Student: The target is a DUF4174 domain-containing protein from Psychromonas, possibly just one domain of it: MQYILLLLVMLTTTSCEAQAENLNNISELMWKNRVILLLSSDDDKRNQQLFAKYKEAVIDRDLVWFIVQDTQVISNYQGGISMQFVERTKDTFPLNKYRVLLIGKDGGIKLRAQQLDITELISTIDSMPMRQQEMLQQND

The starting antibody Fv, with VH and VL each numbered sequentially, is: VH: QVQLVQSGAEVKKPGASVKVSCKASGYILNDPGIHWVRQAPGQRPEWMGWIALTPDFTKYSQKFQDRVNLTRDTSASTVFMELINLRFEDTAIYYCIRQRKLNPWGQGTLVTVSS VL: EIVLTQSPLSLPVTLGQPASISCRSSQDLSKKKNKNSLNWFQQRPGQSPRRLIYKISNRVSGVPDRFSGSGSGTDFTLRISRVEAEDIGVYYCMQSSELPYTFGQGTRLEIK

Modelled complex:
Amino acid sequence: MQYILLLLVMLTTTSCEAQAENLNNISELMWKNRVILLLSSDDDKRNQQLFAKYKEAVIDRDLVWFIVQDTQVISNYQGGISMQFVERTKDTFPLNKYRVLLIGKDGGIKLRAQQLDITELISTIDSMPMRQQEMLQQND
Amino acid sequence: QVQLVQSGAEVKKPGASVKVSCKASGYILNDPGIHWVRQAPGQRPEWMGWIALTPDFTKYSQKFQDRVNLTRDTSASTVFMELINLRFEDTAIYYCIRQRKLNPWGQGTLVTVSS
Amino acid sequence: EIVLTQSPLSLPVTLGQPASISCRSSQDLSKKKNKNSLNWFQQRPGQSPRRLIYKISNRVSGVPDRFSGSGSGTDFTLRISRVEAEDIGVYYCMQSSELPYTFGQGTRLEIK
Repeated sequence: MQYILLLLVMLTTTSCEAQAENLNNISELMWKNRVILLLSSDDDKRNQQLFAKYKEAVIDRDLVWFIVQDTQVISNYQGGISMQFVERTKDTFPLNKYRVLLIGKDGGIKLRAQQLDITELISTIDSMPMRQQEMLQQND
Repeated sequence: QVQLVQSGAEVKKPGASVKVSCKASGYILNDPGIHWVRQAPGQRPEWMGWIALTPDFTKYSQKFQDRVNLTRDTSASTVFMELINLRFEDTAIYYCIRQRKLNPWGQGTLVTVSS
Repeated sequence: EIVLTQSPLSLPVTLGQPASISCRSSQDLSKKKNKNSLNWFQQRPGQSPRRLIYKISNRVSGVPDRFSGSGSGTDFTLRISRVEAEDIGVYYCMQSSELPYTFGQGTRLEIK
């Protein structure tokens, strides 16, 4: 009984600290990032190349993108991503109906599409008052 | 090293318009925009507006929004400020300002409104 | 719109002595979306303004360390620890926390 308790305390301390740093769902990015969700497809390599080509525009707009596979994601997110992230994302967002979603900093879906059009995504973001205010504040 | 070079001084009559150019020399890729400010003789500077370099949108001071138009020619690295229906109180030095770090300012363009 | 009030408007100083310029905002800049965006500009005779200080206390690269900014909320100060002849000109505070951006009246720094 005492050996099991000591092992659980050490394991739970390490596990809790690691899991506390992982991204669990999209709502944790609210008011920090805009999010692009893509359902995984034969286009994944092409879409990653597009995100690389537009890297400065992606960074400047606080964009985090996720290519959502069956159990894992491909992303530009810099932290760890929890095992529950994919299921929670598919449960929350209609990725089977709209294979590409743009989610604003307020958590609302701003664009629904079937294929990635990165210039359309950028144009949609740049039409929003919050983005225009962000650009105006880049005085420093 | 970025420099902003403005068009030369202008003398105008009341009711006329003026268009001041501001050409960036040097590298300004990915700069957010250009501010416009004027300074009448002996007065504090007065912000007039801002134009984004990419994408194409503007913000204007409410005082000027009916009379000022900001435009750009990105292929020539040039922005323009047009002020219409000039009045005597529009006599001022007009400055363009690189938004990033609010530096540099252009050398200024004196616009004199005189009958 | 936010009104900035500078004091004094004229500041005669002896070379090598300190100088201090006050700027008061009609509204609390710490409560704006673009918080604490209080700037100081120097305009030497016959020249365009240049930025000295941004976000209350951050010195622009290349500005001598004898220039410092301080303050919070509605009250801000520019200090020159040892005035030099090249410091002659007009000093403006400017807020970029909220549109329209606004300037103080200016403080003319002169050598006695």

Nothing here is measured; all structures and outcomes come from a structure prediction model.

What does VL p.Tyr101Ile do?

Tutor: VL Tyr101 rests against target Leu136 and hydrogen-bonds to target Asn139. The mutation is computed to be unfavorable. Isoleucine keeps no stable contact, probably because it is shorter and has no hydroxyl, and VL Leu99 also leaves target Leu136.

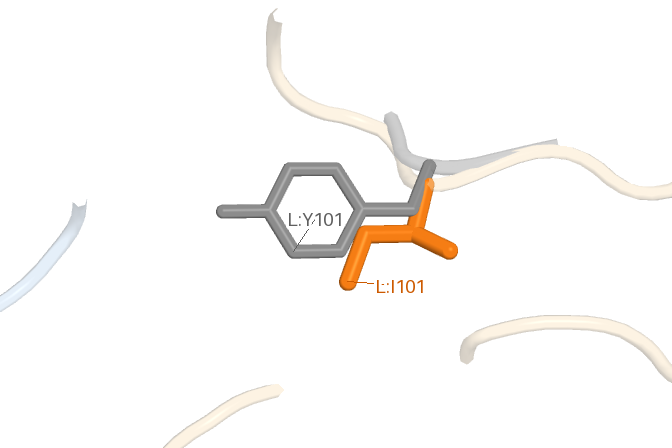
VL p.Tyr101Ile, with the old binder overlaid on the new pose, the old side chain gray and the new orange; target residues, elsewhere blue, are too distant to draw. Here and below, any dashes link polar atoms that lie close in one sampled model; some don't hold up in repeat predictions, and the text doesn't count them.

Student: And leucine there, VL p.Tyr101Leu?

Tutor: Replacing the same tyrosine this way is predicted to weaken binding. Leucine holds neither target Leu136 nor Asn139, and VH Gln99 and VH Lys101 each lose a hydrogen bond to the target backbone. The tyrosine seems to help seat the target's C-terminal end in the starting design, which stays the best so far.

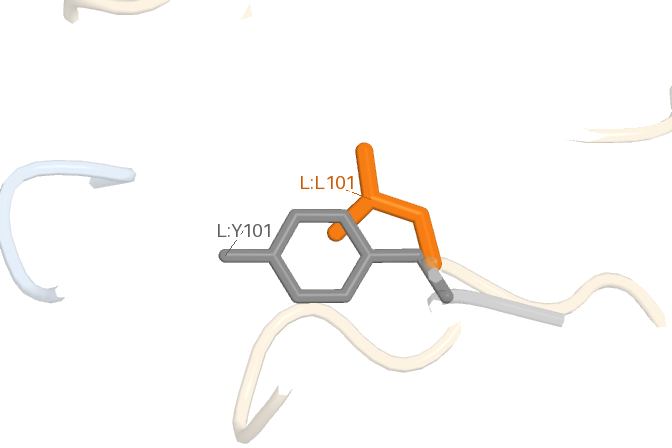
VL p.Tyr101Leu, with the old binder overlaid on the new pose and no target residue near enough to draw.

Student: What about VH p.Pro32Ile with VH p.Leu102Pro?

Tutor: VH Pro32 touches target Gln138, and VH Leu102 touches target Asn139. This design is far inferior by the score. It cannot be placed reliably on the target, so contacts offer no explanation. A new proline might distort CDR-H3, but either mutation could be responsible.

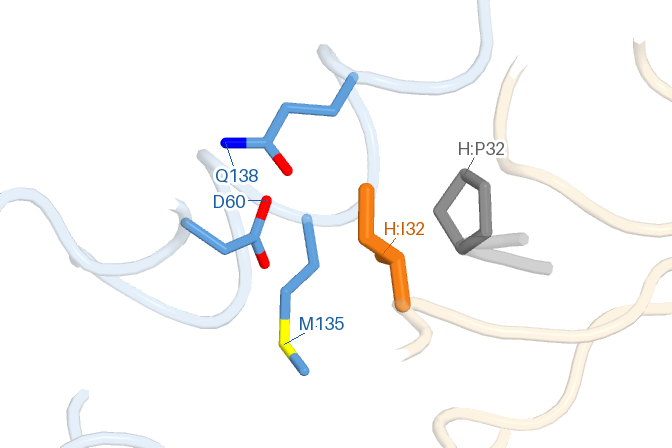
VH p.Pro32Ile, with target Asp60, Met135 and Gln138.

Student: How does VH p.Gln99Met fare?

Tutor: VH Gln99, in CDR-H3, hydrogen-bonds to target Asn139 and the backbone of target Met135 and Leu136, while lying against target Gln138 and Asn139. Methionine is predicted to weaken binding greatly, and no dependable pose emerges. It is similar in size but lacks the amide, which suggests that those hydrogen bonds matter.

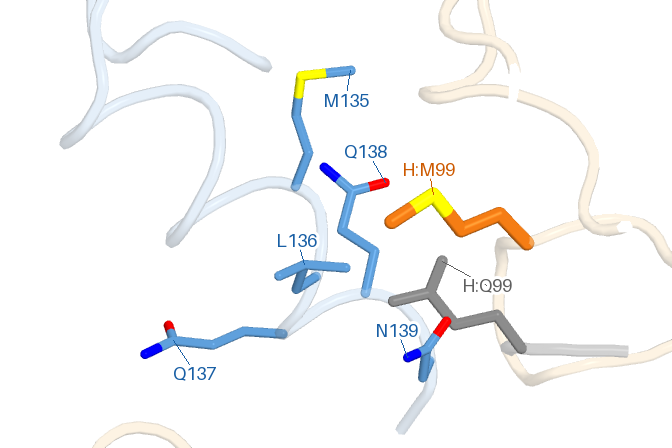
VH p.Gln99Met, with target Met135 through Asn139.

Student: What happens with VH p.Pro55Ser plus VH p.Leu102Phe?

Tutor: VH Pro55, in CDR-H2, sits against target Asp126 and Met135, and VH Leu102 against target Asn139. The pair is computed to be favorable and becomes the best design so far. The serine touches target Asp126 and hydrogen-bonds to its backbone, while the phenylalanine keeps the contact with target Asn139. VH Thr54 gains a hydrogen bond to target Asp126, although VH Asn30 loses one to target Glu56. The added polar contacts may help, as may the larger ring, but their effects cannot be separated.

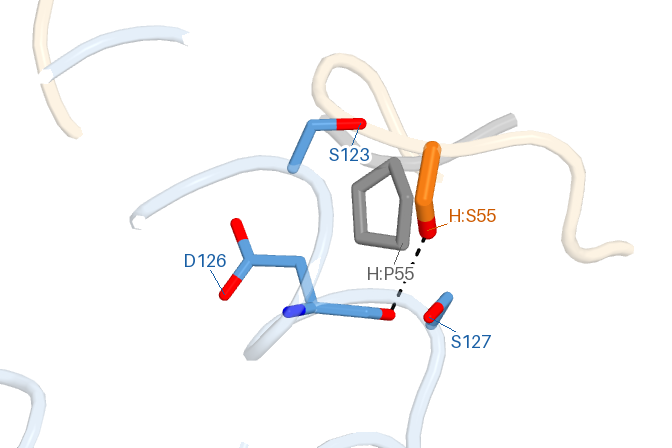
VH p.Pro55Ser, with the old binder overlaid on the new pose, beside target Ser123, Asp126 and Ser127.

Student: With both carried forward, what does VH p.Gln99Tyr do?

Tutor: It replaces the amide that bonds to target Met135, Leu136 and Asn139, and the result is inferior by the score. Tyrosine reaches the backbone of target Met135 and Gln138, but neither it nor VL Tyr101 now hydrogen-bonds to target Asn139. The bulky ring probably disturbs the arrangement around that asparagine.

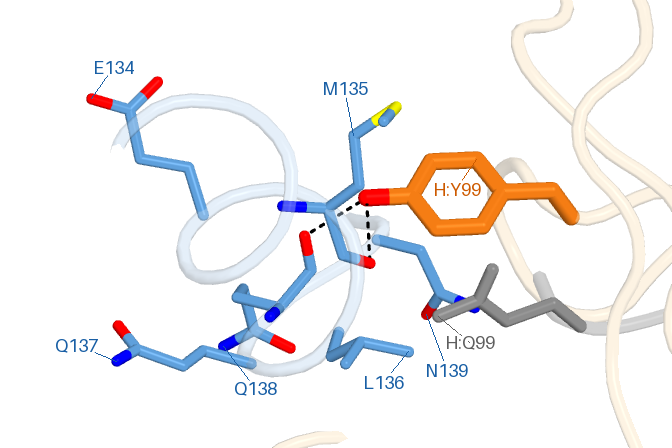
VH p.Gln99Tyr, with target Glu134 through Asn139.

Student: And VH p.Gln99Glu?

Tutor: This turns the same hydrogen-bonding amide into a carboxylate, a change computed to be strongly unfavorable. Glutamate only grazes target Met135, Leu136 and Asn139, and VH His35 and VL Arg51 lose their hydrogen bonds to that asparagine. Glutamine apparently combines a suitable size with the ability to donate hydrogen bonds, a pairing that methionine, tyrosine and glutamate all lack.

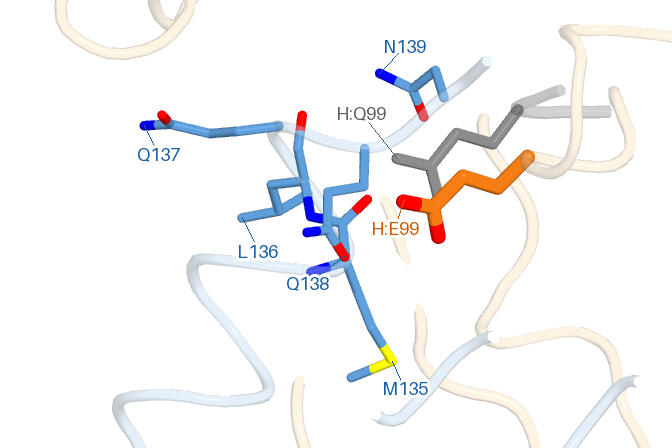
VH p.Gln99Glu, with target Met135 through Asn139.

Student: What comes of VH p.Arg100Ser with VL p.Leu99Thr?

Tutor: In the best design so far, VH Arg100 forms a salt bridge with target Asp60, and VL Leu99 just brushes target Leu136. Together the mutations are predicted to weaken binding. Threonine settles against target Leu136, but serine only skims target Gln138 and Asn139. The missing salt bridge is a plausible cause, though neither mutation is tested alone.

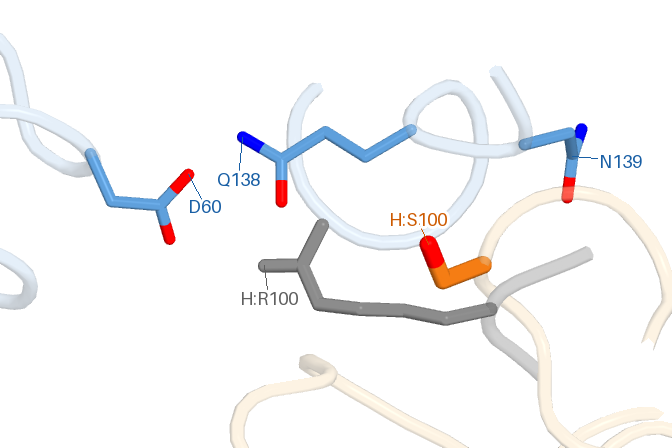
VH p.Arg100Ser, with target Asp60, Gln138 and Asn139.

Student: How about VH p.Asn30Asp with VL p.Leu99Phe?

Tutor: VH Asn30, in CDR-H1, now lies against target Asp60 and hydrogen-bonds to target Arg61, while VL Leu99 hardly reaches target Leu136. By the score the design is about level, so it is not kept. Phenylalanine makes fuller contact with target Leu136, but aspartate puts a negative charge near target Glu56. A gain and a penalty may cancel.

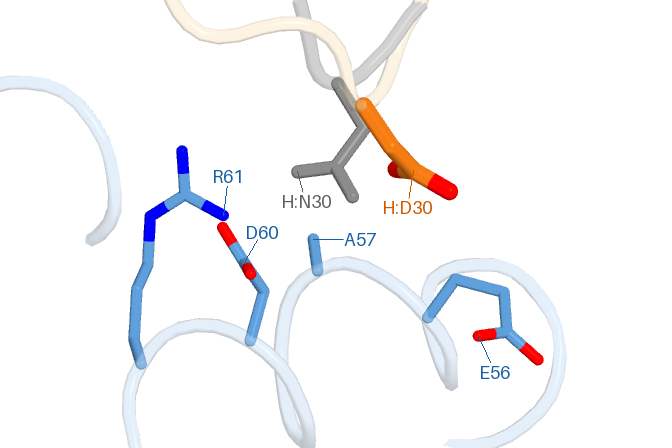
VH p.Asn30Asp, with target Glu56, Ala57, Asp60 and Arg61.

Student: What does VH p.Lys101Pro change?

Tutor: VH Lys101 shares a backbone-to-backbone hydrogen bond with target Asn139. The mutation is computed to be roughly neutral, and lysine stays. Proline, which has no backbone NH, loses that bond and has only marginal contact with target Asn139 and Asp140. Its neighbors may compensate: VH Gln99 bonds to the backbone of target Gln138, and VH Arg100 meets target Gln138 and Asp140.

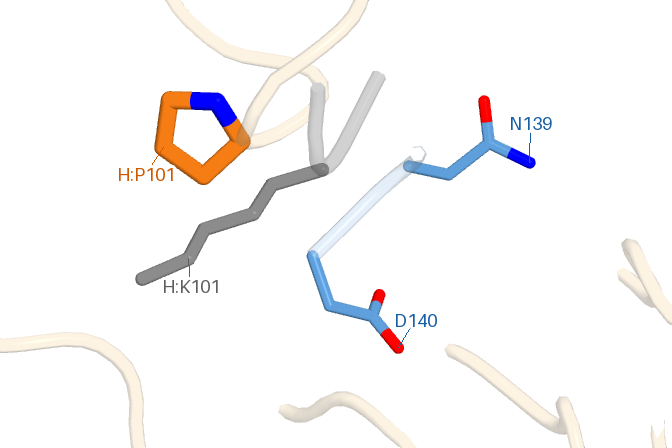
VH p.Lys101Pro, with target Asn139 and Asp140.

Student: And VH p.Asn30Gly?

Tutor: This removes the side chain beside target Asp60 and Arg61. It is predicted to strengthen binding, giving a new best design so far. Glycine hydrogen-bonds to target Arg61 through its own backbone, VH Leu29 gains contact with target Thr119, and VH Gln99 shifts a hydrogen bond from the backbone of target Leu136 to that of Gln138. Glycine's small size and flexibility may let CDR-H1 fit the target helices more closely.

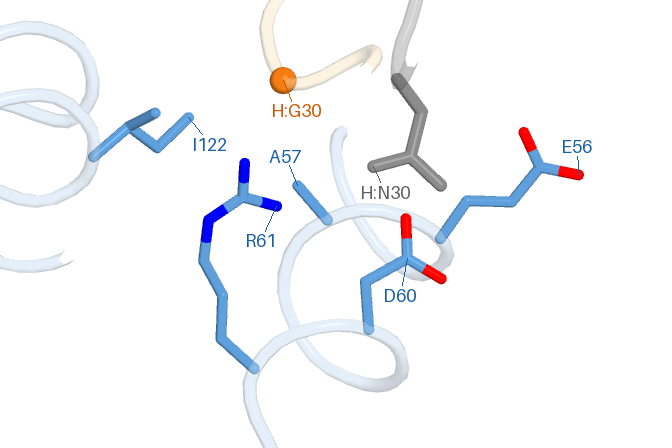
VH p.Asn30Gly, with target Glu56, Ala57, Asp60, Arg61 and Ile122.

Student: Keeping that glycine, what about VH p.Lys101Arg?

Tutor: The lysine holds target Asn139 through its backbone. Predicted binding is essentially unchanged, so arginine is not adopted. It preserves that bond, touches target Asp140 and adds a salt bridge to target Glu56. Taken with the proline result, this suggests that the side chain here matters little.

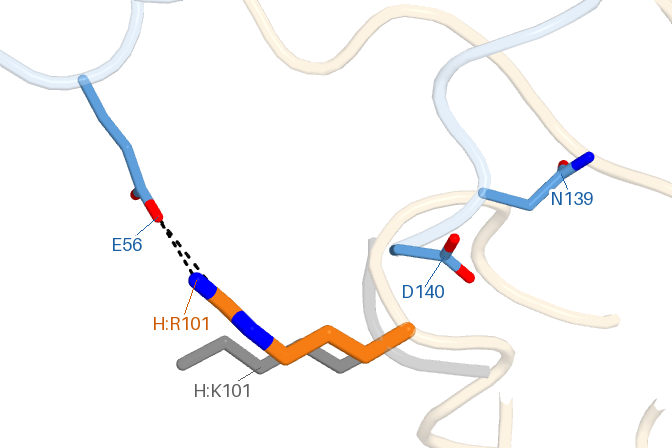
VH p.Lys101Arg, with target Glu56, Asn139 and Asp140.

Student: What does VL p.Tyr101Leu do in this background?

Tutor: Here VL Tyr101 hydrogen-bonds to target Asn139 and the backbone of target Leu136. The design is comparable by the score, and tyrosine is retained. Leucine again has no lasting contact, but the backbone of VL Ser96 bonds to target Asn139, and VL Asn34 to the backbone of target Gln137. These may offset the loss, so a mutation's cost can depend on its surroundings.

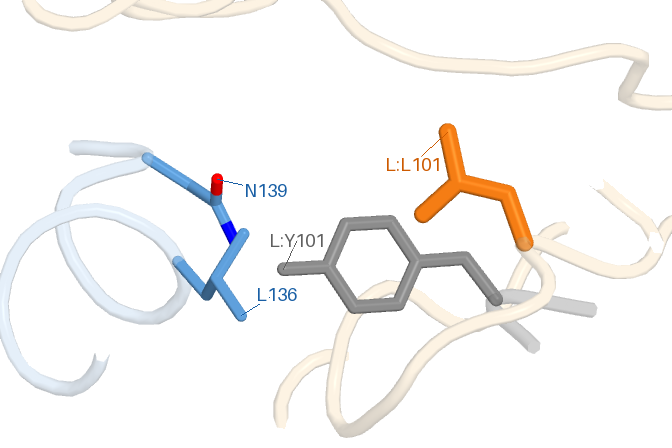
VL p.Tyr101Leu, with target Leu136 and Asn139.

Student: How does VH p.Gly30Ala with VH p.Arg100Leu turn out?

Tutor: The backbone of VH Gly30 bonds to target Arg61, and VH Arg100 now forms salt bridges with both target Glu56 and Asp60. The combination is computed to be highly unfavorable. Alanine keeps the backbone bond and touches target Tyr54, but VH Leu29 comes away from target Tyr54 and Ile122. The new leucine forms no salt bridge and scarcely meets target Gln138 and Asn139. Lost charge pairing, a displaced CDR-H1 or both could be the cause.

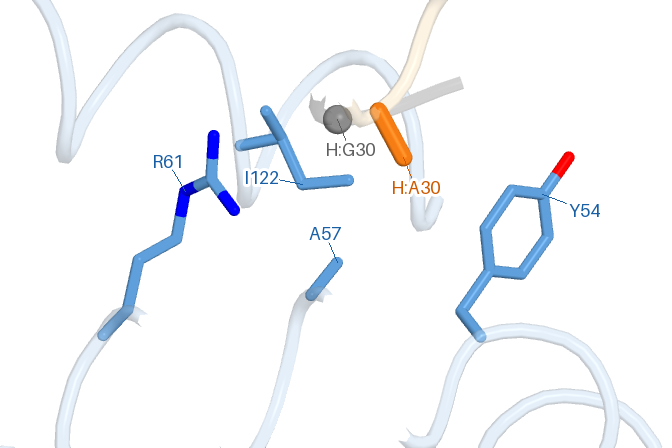
VH p.Gly30Ala, with target Tyr54, Ala57, Arg61 and Ile122.

Student: What about VH p.Phe102Gln?

Tutor: VH Phe102 lies against target Asn139. Glutamine there is predicted to weaken binding. It finds no consistent partner, and VH Gln99 stops packing against target Gln138. Since leucine and phenylalanine both maintain contact, a sizeable hydrophobic side chain probably forms a better wall beside target Asn139.

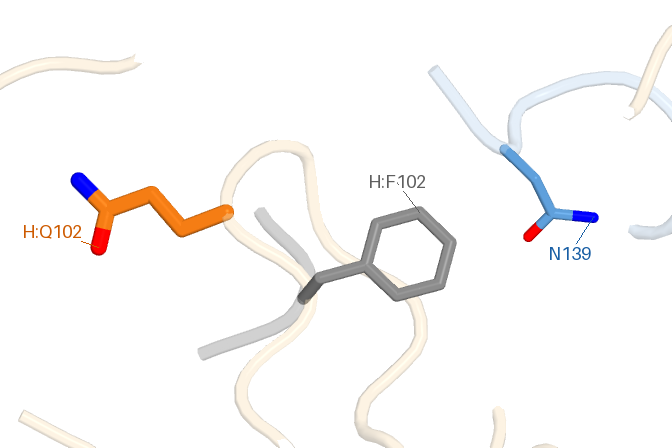
VH p.Phe102Gln, with target Asn139.

Student: And VH p.Leu29Ile?

Tutor: VH Leu29 nestles among target Tyr54, Thr119 and Ile122. The computed effect is negligible, and leucine stays. Isoleucine retains only target Tyr54, so the contacts do not explain why it is tolerated.

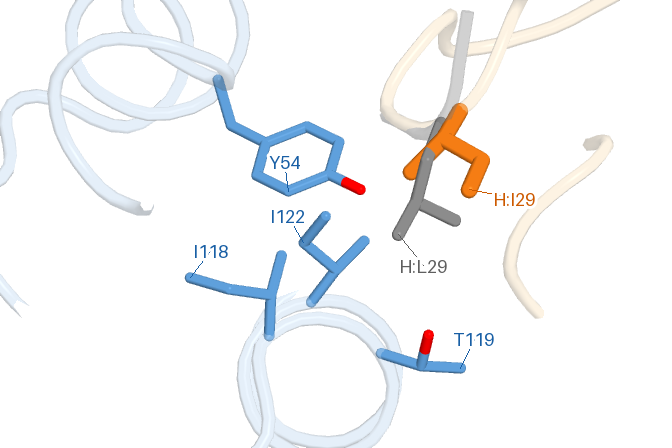
VH p.Leu29Ile, with target Tyr54, Ile118, Thr119 and Ile122.

Student: Which design is best overall?

Tutor: The one carrying VH p.Asn30Gly, VH p.Pro55Ser and VH p.Leu102Phe. It is far superior to the start by the score, though its interface is predicted with only moderate confidence. Its sequence is: VH: QVQLVQSGAEVKKPGASVKVSCKASGYILGDPGIHWVRQAPGQRPEWMGWIALTSDFTKYSQKFQDRVNLTRDTSASTVFMELINLRFEDTAIYYCIRQRKFNPWGQGTLVTVSS VL: EIVLTQSPLSLPVTLGQPASISCRSSQDLSKKKNKNSLNWFQQRPGQSPRRLIYKISNRVSGVPDRFSGSGSGTDFTLRISRVEAEDIGVYYCMQSSELPYTFGQGTRLEIK

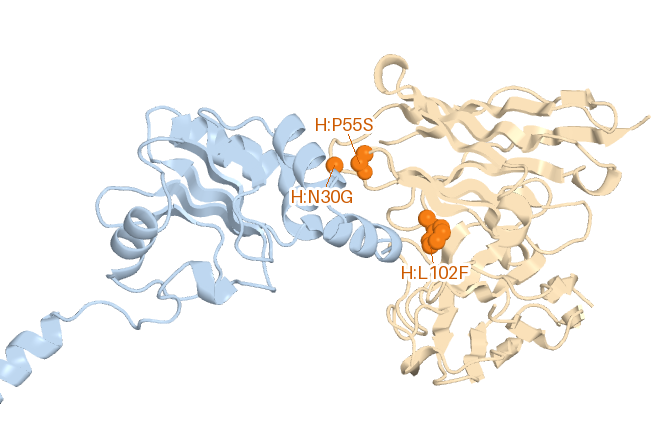
The final complex, with the target pale blue, the binder pale orange and side chains that differ from the start as orange spheres.

Student: So what does this target want from a binder?

Tutor: The predictions favor a hydrogen-bond network around the target's C-terminal stretch, Met135 to Asp140, centered on Asn139. That means glutamine at VH 99 and a large hydrophobic residue such as phenylalanine at VH 102. VH His35, VH Trp50 and VL Arg51 also hold this stretch, though no mutation tests them. Tyrosine is the safer choice at VL 101, with a benefit that depends on the background.

Along the target helices, the predictions favor glycine at VH 30, beside leucine or isoleucine at VH 29. On the weaker evidence of paired mutations, they also favor arginine at VH 100, facing target Glu56 and Asp60, and serine at VH 55, facing target Asp126.

VH 101 tolerates lysine, arginine or proline. The changes to avoid, as modelled, are methionine, tyrosine or glutamate at VH 99, glutamine at VH 102, the pairs that remove VH Arg100, and isoleucine at VH 32 combined with proline at VH 102.